# Substitutions in a nanobody against a DUF2093 domain-containing protein

The target is a DUF2093 domain-containing protein from Pseudomonadota.

Target sequence: MLNKLGLSGHGEAKVEYLDGDFRIISPGAYVLCAVTGERIPLEQLSLWSVDRQEAYATPQIALERTFPNAAKKKA

Starting nanobody, numbered sequentially rather than by an antibody scheme: QLQLVESGGGLVQAGGSMRLSCAASGTSNTNLMGWHRQAPGKQRELVAKILNGVTSYDDSVKGRFTISRDNTKNTVYLQMNSLKVEDTAVYYCAAGSINKSSWTYWGQGTQVTVSS

A model of the two together, with the target as the first chain:
């Protein structure tokens, strides 16, 4: 849950992604989706990868980024 | 802790339909579920997945298979239509994590055999 007292951030936040939570490294209002560049307000941020340290705007983007269904592209 | 139990597999003629079920029980709750399959002599492959109500499919099954979830029964389904002989495999239900890009819990598998 965002702290209401954190009203000072307007730009892109820098965030460390953890299992079950994230930690604000540098204040801001949003992070960027790693795939689309879309702004994700911190209060709406719910999808991220700890291993990749990146956030995703939607479940569809998260699924395709983390578990691509490309049938191994028959090499 | 989460246990997954598949059911609904069996023998079906090509062109037919079949519905697999995956009942989840335990104290853990995950939003990421998927169906994998393994045909004889091949590696296990992910064919369908669902996250927070959003679904995605491997190209080989798109338009023929549908994954769905009944939150009230804690059960995930795979509806398979227009089945082909190449769909013959053991089908596994799995629960996983976006954070770690991994499938943590697996069912025992259910055999689906499509005859011509």

All structures and binding outcomes here are computed predictions, not experimental measurements.

## 1. Y57→F

Y57, in the binder's CDR2, hydrogen-bonds through its backbone to target N69. Y57→F removes its ring hydroxyl.

Predicted affinity is essentially unchanged, and the starting design is retained. F57 only grazes target N69. The hydroxyl probably matters little, since the original bond does not involve it.

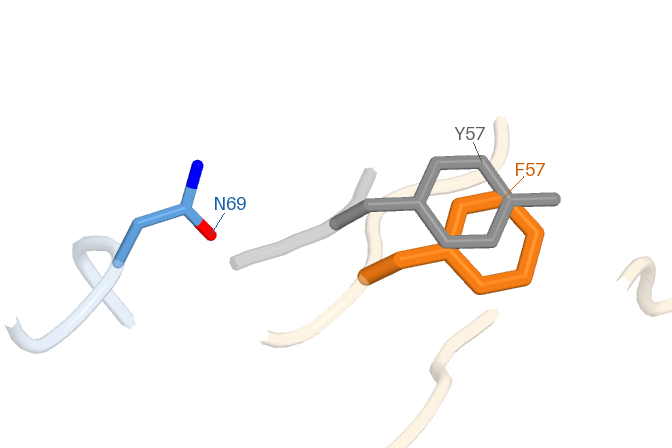
Y57→F beside target N69, with the old side chain in gray, the new one in orange and the target in blue. Here and below, any dashes link polar atoms that lie close in one sampled model; the text follows the consensus of the predictions, so the two can differ.

## 2. D58→E and S101→Y

D58→E lengthens a CDR2 acid that hydrogen-bonds to the backbone of target A71. S101→Y enlarges a CDR3 serine that brushes target R52, T66 and F67.

Predicted binding is weaker, so neither is kept. The variant cannot be placed reliably on the target. The longer acid may misplace its hydrogen bond, or the ring may crowd its neighbors, but the pair does not separate these effects.

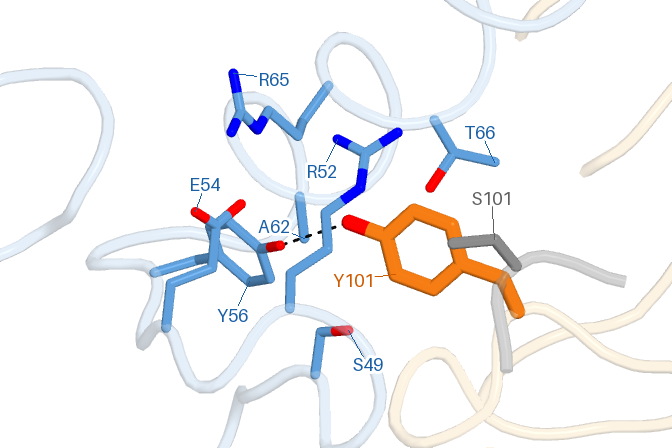
S101→Y among target residues including S49, R52, Y56 and T66.

## 3. L32→D, N52→S and T55→D

Binder L32, in CDR1, rests against target F67. In CDR2, N52 lies against target P59, and T55 skims target Q60. This variant combines L32→D, N52→S and T55→D.

Predicted affinity falls, and the starting design stays. No dependable bound structure emerges. L32→D is a plausible cause, because a carboxylate is costly to shield from water beside a phenyl ring, although the other substitutions may contribute.

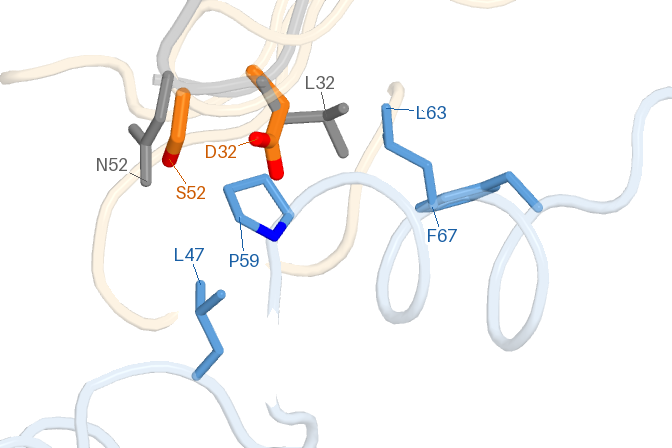
L32→D and N52→S, laid onto the earlier design's pose, with target L47, P59, L63 and F67.

## 4. S56→T

S56 in CDR2 hydrogen-bonds to target E64. S56→T preserves the hydroxyl and adds a methyl group.

The substitution is computed to be unfavorable and is dropped. The binding geometry is too uncertain to yield contacts. Branching so near the backbone may crowd the site or turn the hydroxyl away from the target's acid.

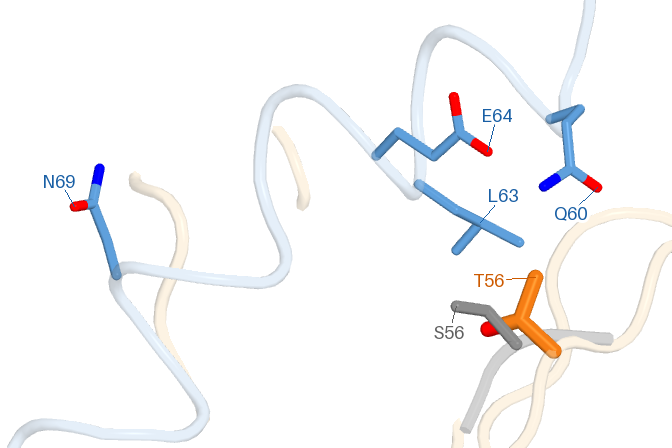
S56→T with target Q60, L63, E64 and N69.

## 5. K100→Y

K100 in CDR3 makes only glancing contact with target D19 and D51. K100→Y exchanges its flexible, charged chain for an aromatic ring.

Predicted affinity rises, making this the best design so far. Y100 lies against target D19, V50 and D51. Nearby, binder I98 trades target A62 and F67 for L47, and the backbone of binder N99 gains a hydrogen bond to target S49. The broad ring probably covers this target loop better than a loosely engaged lysine does.

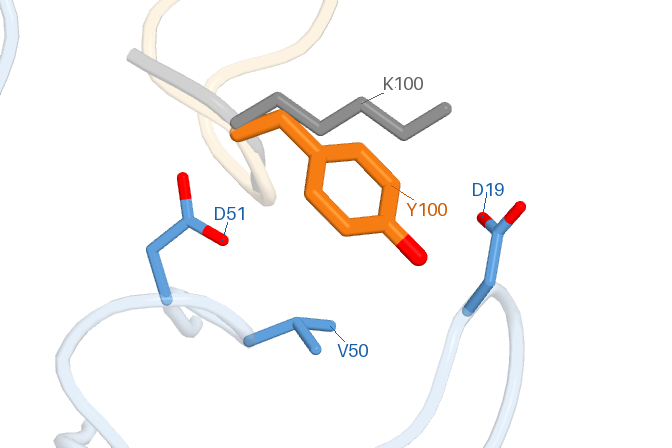
K100→Y with target D19, V50 and D51.

## 6. I98→V

I98 in CDR3 now sits against target L47 and T66. I98→V shortens it by one carbon.

The modelled interface deteriorates, and isoleucine stays. V98 reaches target T66 but no longer L47. A hydrogen bond from binder S56 to target E64 registers again, yet in this version of the loop the lost hydrophobic contact appears to matter more.

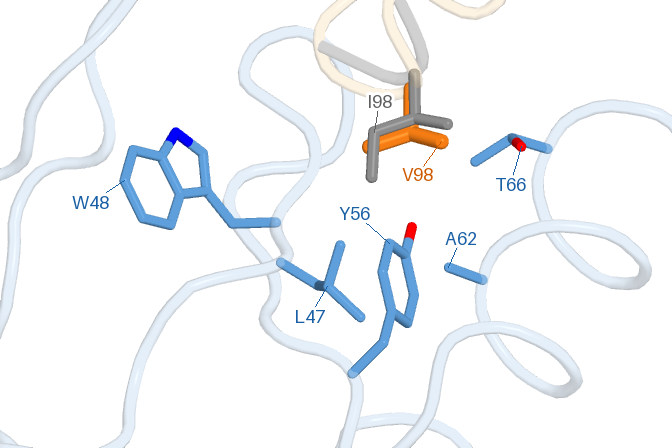
I98→V with target L47, W48, Y56, A62 and T66.

## 7. L51→N and S102→K

L51→N makes a CDR2 leucine polar where it nestles against target P59 and L63. S102→K puts a charge on a CDR3 position that lightly touches target F67.

Predicted binding is much weaker, and both are discarded. The model finds no trustworthy arrangement of the complex. An amide would probably lack hydrogen-bond partners among these nonpolar side chains, though the lysine could also be responsible.

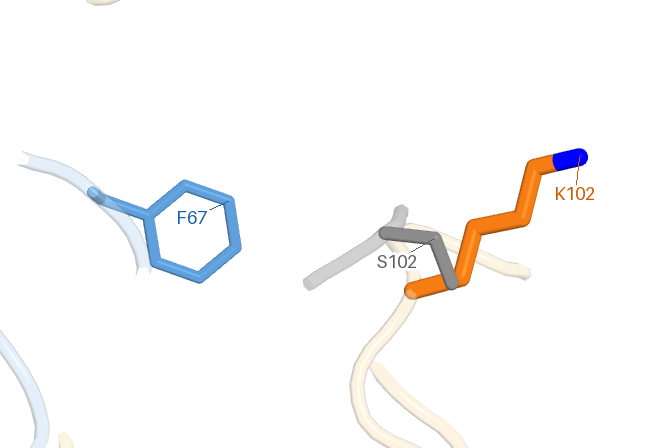
S102→K, laid onto the earlier design's pose, beside target F67.

## 8. L51→Y

L51→Y places a larger, aromatic side chain at the same binder position, where leucine contacts target P59 and L63.

Predicted affinity falls, so leucine remains. Y51 keeps both partners and adds target L47, while binder S56 engages target L63 and E64. In CDR3, however, I98 shifts from target L47 to A62, and N99 loses its hydrogen bond to target D19. The ring may gain its extra reach at the expense of the neighboring loop.

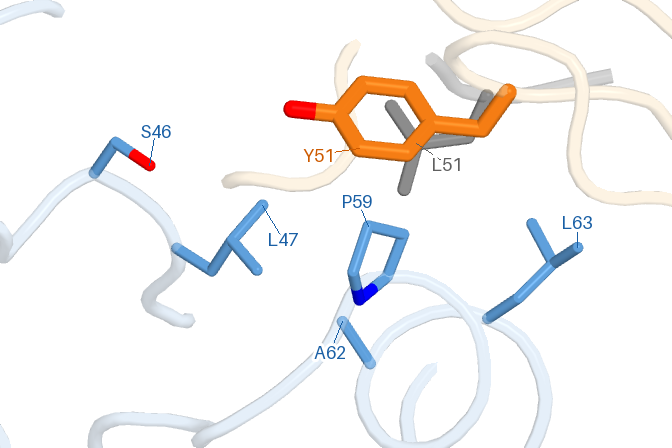
L51→Y with target S46, L47, P59, A62 and L63.

## 9. S101→Y

S101→Y now comes alone, replacing the binder serine at the fringe of target R52, T66 and F67.

This is computed to be strongly unfavorable and is not kept. The variant's position on the target is uncertain, but the loss can be assigned to the tyrosine. A lightly contacting serine may still occupy a space too tight for a ring.

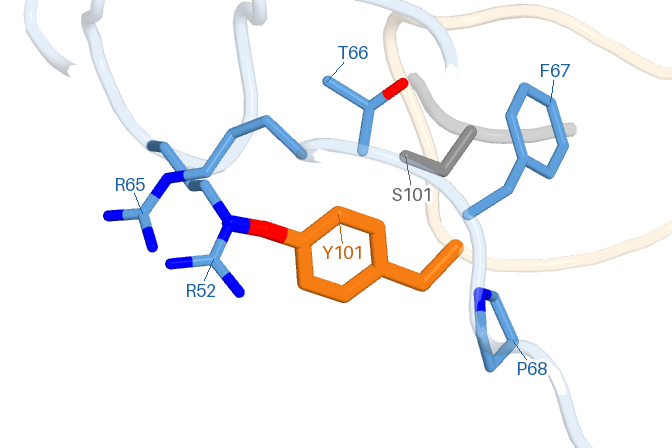
S101→Y with target R52, R65, T66, F67 and P68.

## 10. N99→T

N99 in CDR3 hydrogen-bonds to target D19 and leans on target V50, while its backbone bonds to target S49, V50 and D51. N99→T introduces a shorter, branched side chain.

The modelled interface improves, and the variant becomes the best design so far. T99 retains only the packing and backbone pairing with target V50. Binder I98 moves from target L47 to Y56 and A62, and binder Y100 loses target D51. These contacts do not readily explain the gain. Threonine's preference for an extended backbone may suit pairing with the target's chain.

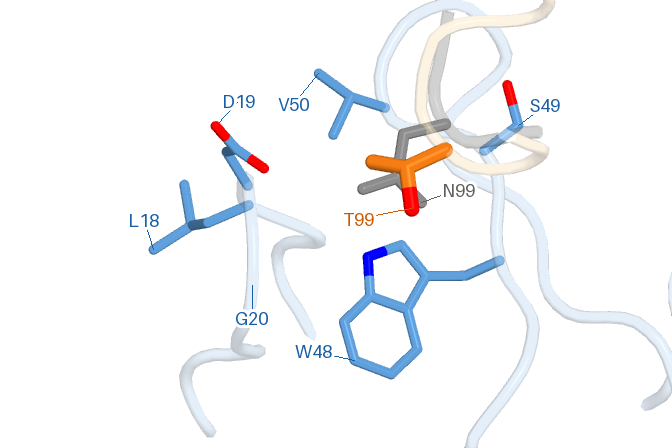
N99→T with target residues including D19, W48, S49 and V50.

## 11. I50→V, Y100→K and S102→Q

I50→V trims a CDR2 residue with no persistent target contact. Y100→K restores lysine where the ring covers target D19 and V50, and S102→Q lengthens a binder residue that grazes target F67.

Predicted binding is stronger, and all three are carried forward. K100 forms a salt bridge with target D19. Binder V50 and Q102 remain as peripheral as their predecessors, and binder S101 loses a hydrogen bond to target R52. With threonine now beside it, the lysine may be better positioned than it was initially, but no single substitution can be credited.

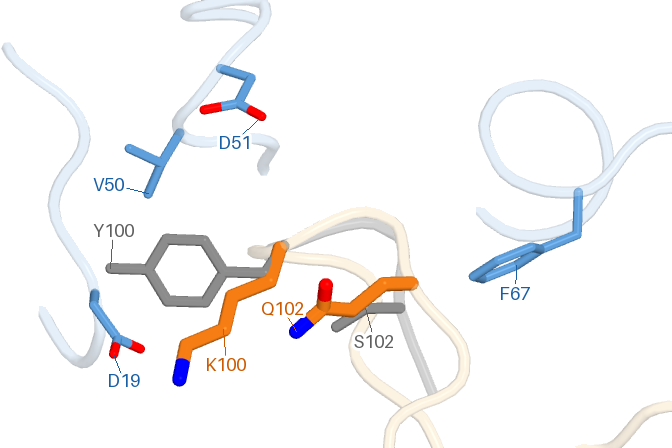
Y100→K and S102→Q with target D19, V50, D51 and F67.

## 12. L32→V and I98→V

L32→V shortens the CDR1 residue resting on target F67. I98→V shortens the CDR3 residue that now contacts target Y56, A62, L63, T66 and F67.

Predicted affinity rises, giving a new best design so far. V32 meets target L63 and F67, and V98 fits against target W48, Y56 and A62. Binder T99 gains contact with target D19 and binder S101 with target T66, while binder K49 stops packing against target F67.

I98→V alone was unfavorable in variant 6. The smaller residues may let the loops settle differently together, or the intervening substitutions may have changed what fits at position 98.

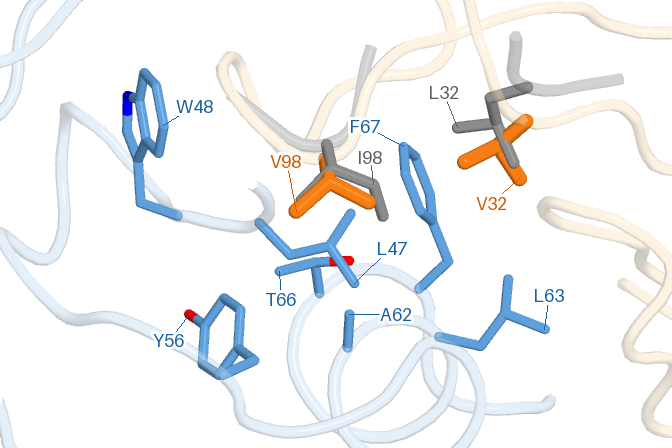
L32→V and I98→V with target residues including W48, Y56, A62, L63 and F67.

## 13. W103→R

W103 in CDR3 lies against target F67. W103→R replaces its indole with a flexible, positively charged side chain.

Predicted affinity falls sharply, and tryptophan is retained. No reliable complex is obtained. Arginine probably cannot reproduce the broad nonpolar surface that tryptophan offers the target's phenylalanine.

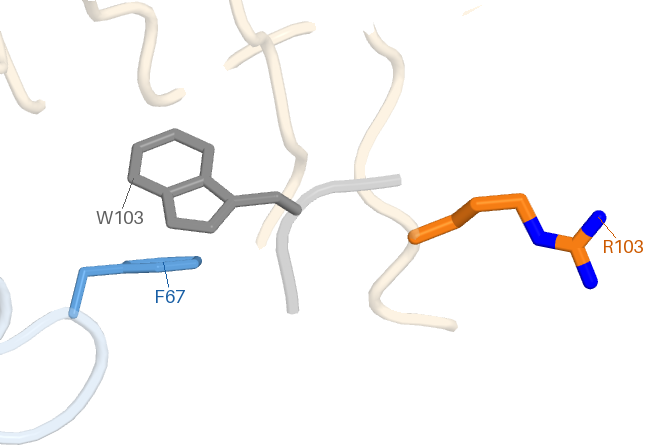
W103→R, laid onto the earlier design's pose, beside target F67.

## 14. V98→H

Binder V98 is tucked against target W48, Y56 and A62. V98→H brings in a polar ring.

The modelled interface deteriorates greatly, so valine stays. H98 instead touches target L47 and T66 and hydrogen-bonds to the backbone of target W48. Binder T99 now leans on W48 but loses its backbone pairing with it, along with its packing against target D19 and V50. Added contacts from binder K49 and K100 do not compensate. Histidine seems too bulky or polar for a site that accepts valine and isoleucine.

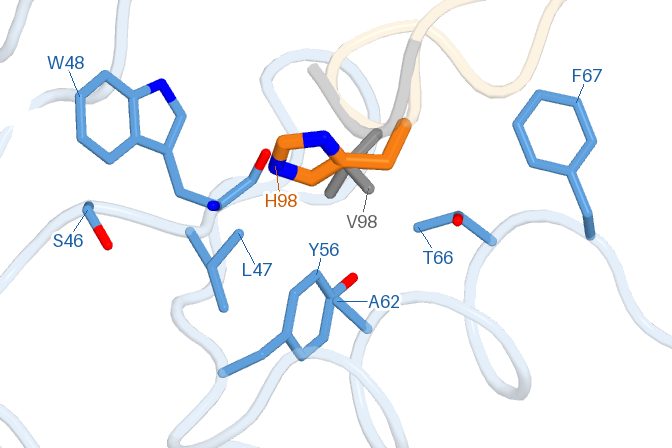
V98→H with target residues including L47, W48, Y56, A62 and T66.

## 15. V50→W

The binder's V50, in CDR2, only just reaches target L63. V50→W greatly enlarges it.

Predicted binding holds about level, and the substitution is not adopted. W50 has the same marginal contact, suggesting that the added bulk lies mostly outside the interface.

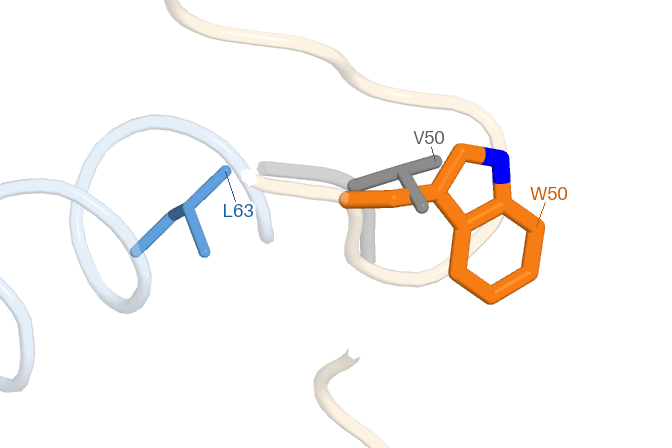
Binder V50→W near target L63.

## 16. T55→I

T55 in CDR2 brushes target Q60. T55→I keeps the branched shape but makes it nonpolar.

There is no appreciable change in predicted affinity, and threonine stays. I55 has no lasting contact with the target, so this side chain probably contributes little.

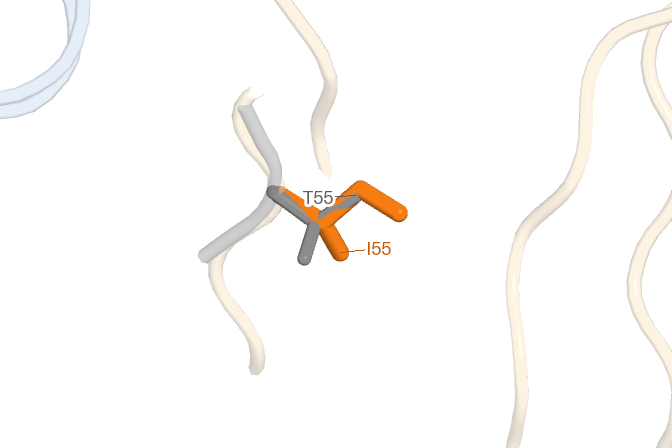
T55→I, with no target residue close enough to be drawn.

## 17. T99→N

Binder T99 rests against target D19 and V50 and pairs its backbone with those of target W48 and V50. T99→N returns the starting residue.

The reversal is computed to be unfavorable and is dropped. N99 recovers its earlier hydrogen bonds, including the one to target D19, but binder K100 loses its salt bridge to that acid. Competition for D19 may be part of the cost. Threonine was also preferred when position 100 was tyrosine, so backbone shape probably matters too.

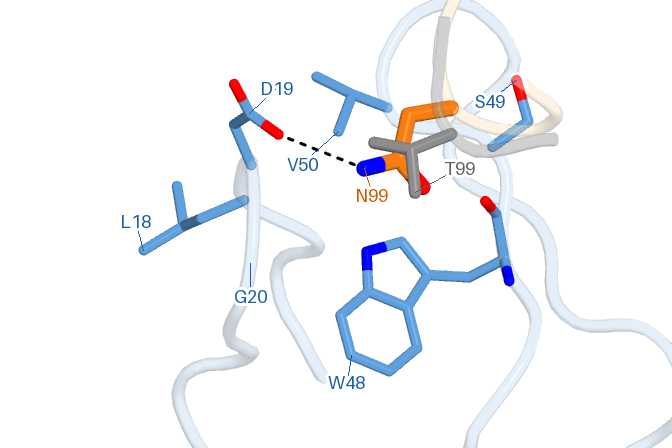
T99→N with target residues including D19, W48, S49 and V50.

## 18. N31→F and S56→Q

N31→F puts a ring at a CDR1 position that skims target L47. S56→Q lengthens the CDR2 residue that hydrogen-bonds to target E64.

Predicted binding is far weaker, and neither is kept. F31 finds no stable partner, while Q56 presses against target L63 and E64 without the hydrogen bond. Binder K49 loses a salt bridge to target E64, and binder T99 loses packing against target D19 and V50. Crowding around E64 would fit the result for S56→T, although N31→F may share the blame.

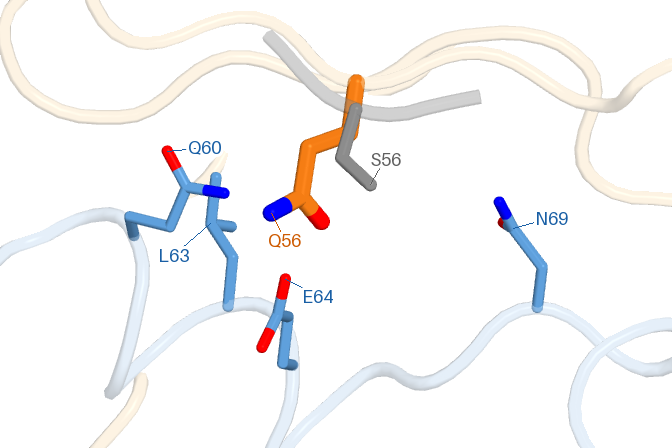
S56→Q with target Q60, L63, E64 and N69.

## What the predictions favor

The best design overall is variant 12, with a confidently modelled interface and much stronger predicted binding than the start. It carries L32→V, I50→V, I98→V, N99→T and S102→Q.

Final sequence: QLQLVESGGGLVQAGGSMRLSCAASGTSNTNVMGWHRQAPGKQRELVAKVLNGVTSYDDSVKGRFTISRDNTKNTVYLQMNSLKVEDTAVYYCAAGSVTKSQWTYWGQGTQVTVSS

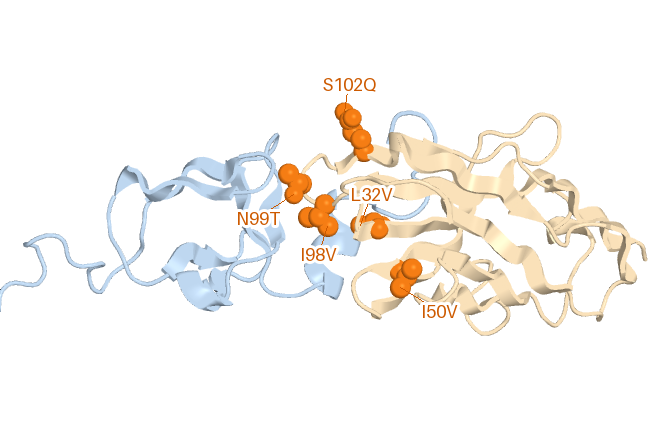
The final complex, with the target in pale blue, the binder in pale orange and side chains that differ from the start as orange spheres.

The predictions favor nonpolar cover for target P59, L63 and F67, supplied mainly by the binder's aliphatic V32, L51 and V54 and aromatic W103. Polar contacts border this patch. Binder S56 and K49 engage target E64, K49 also bonds to target N69 and the F67 backbone, and the backbone of binder Y57 bonds to N69.

In CDR3, they favor a compact aliphatic residue at 98 against target W48, Y56 and A62, with the choice of valine or isoleucine depending on the surrounding sequence. Threonine at 99 supports backbone pairing with target W48 and V50. Position 100 can reach target D19 through tyrosine packing or, as in the final design, a lysine salt bridge. A small serine at 101 fits beside target S49 and T66.

The substitutions to avoid, according to the predictions, are tyrosine at binder position 51 or 101, histidine at 98, arginine at 103 and larger side chains at 56. Charge at 32 and polarity at 51 are also suspect, though they appear only in combinations. Extra hydrophobic bulk at 50 or 55, where the binder scarcely meets the target, brings no predicted benefit.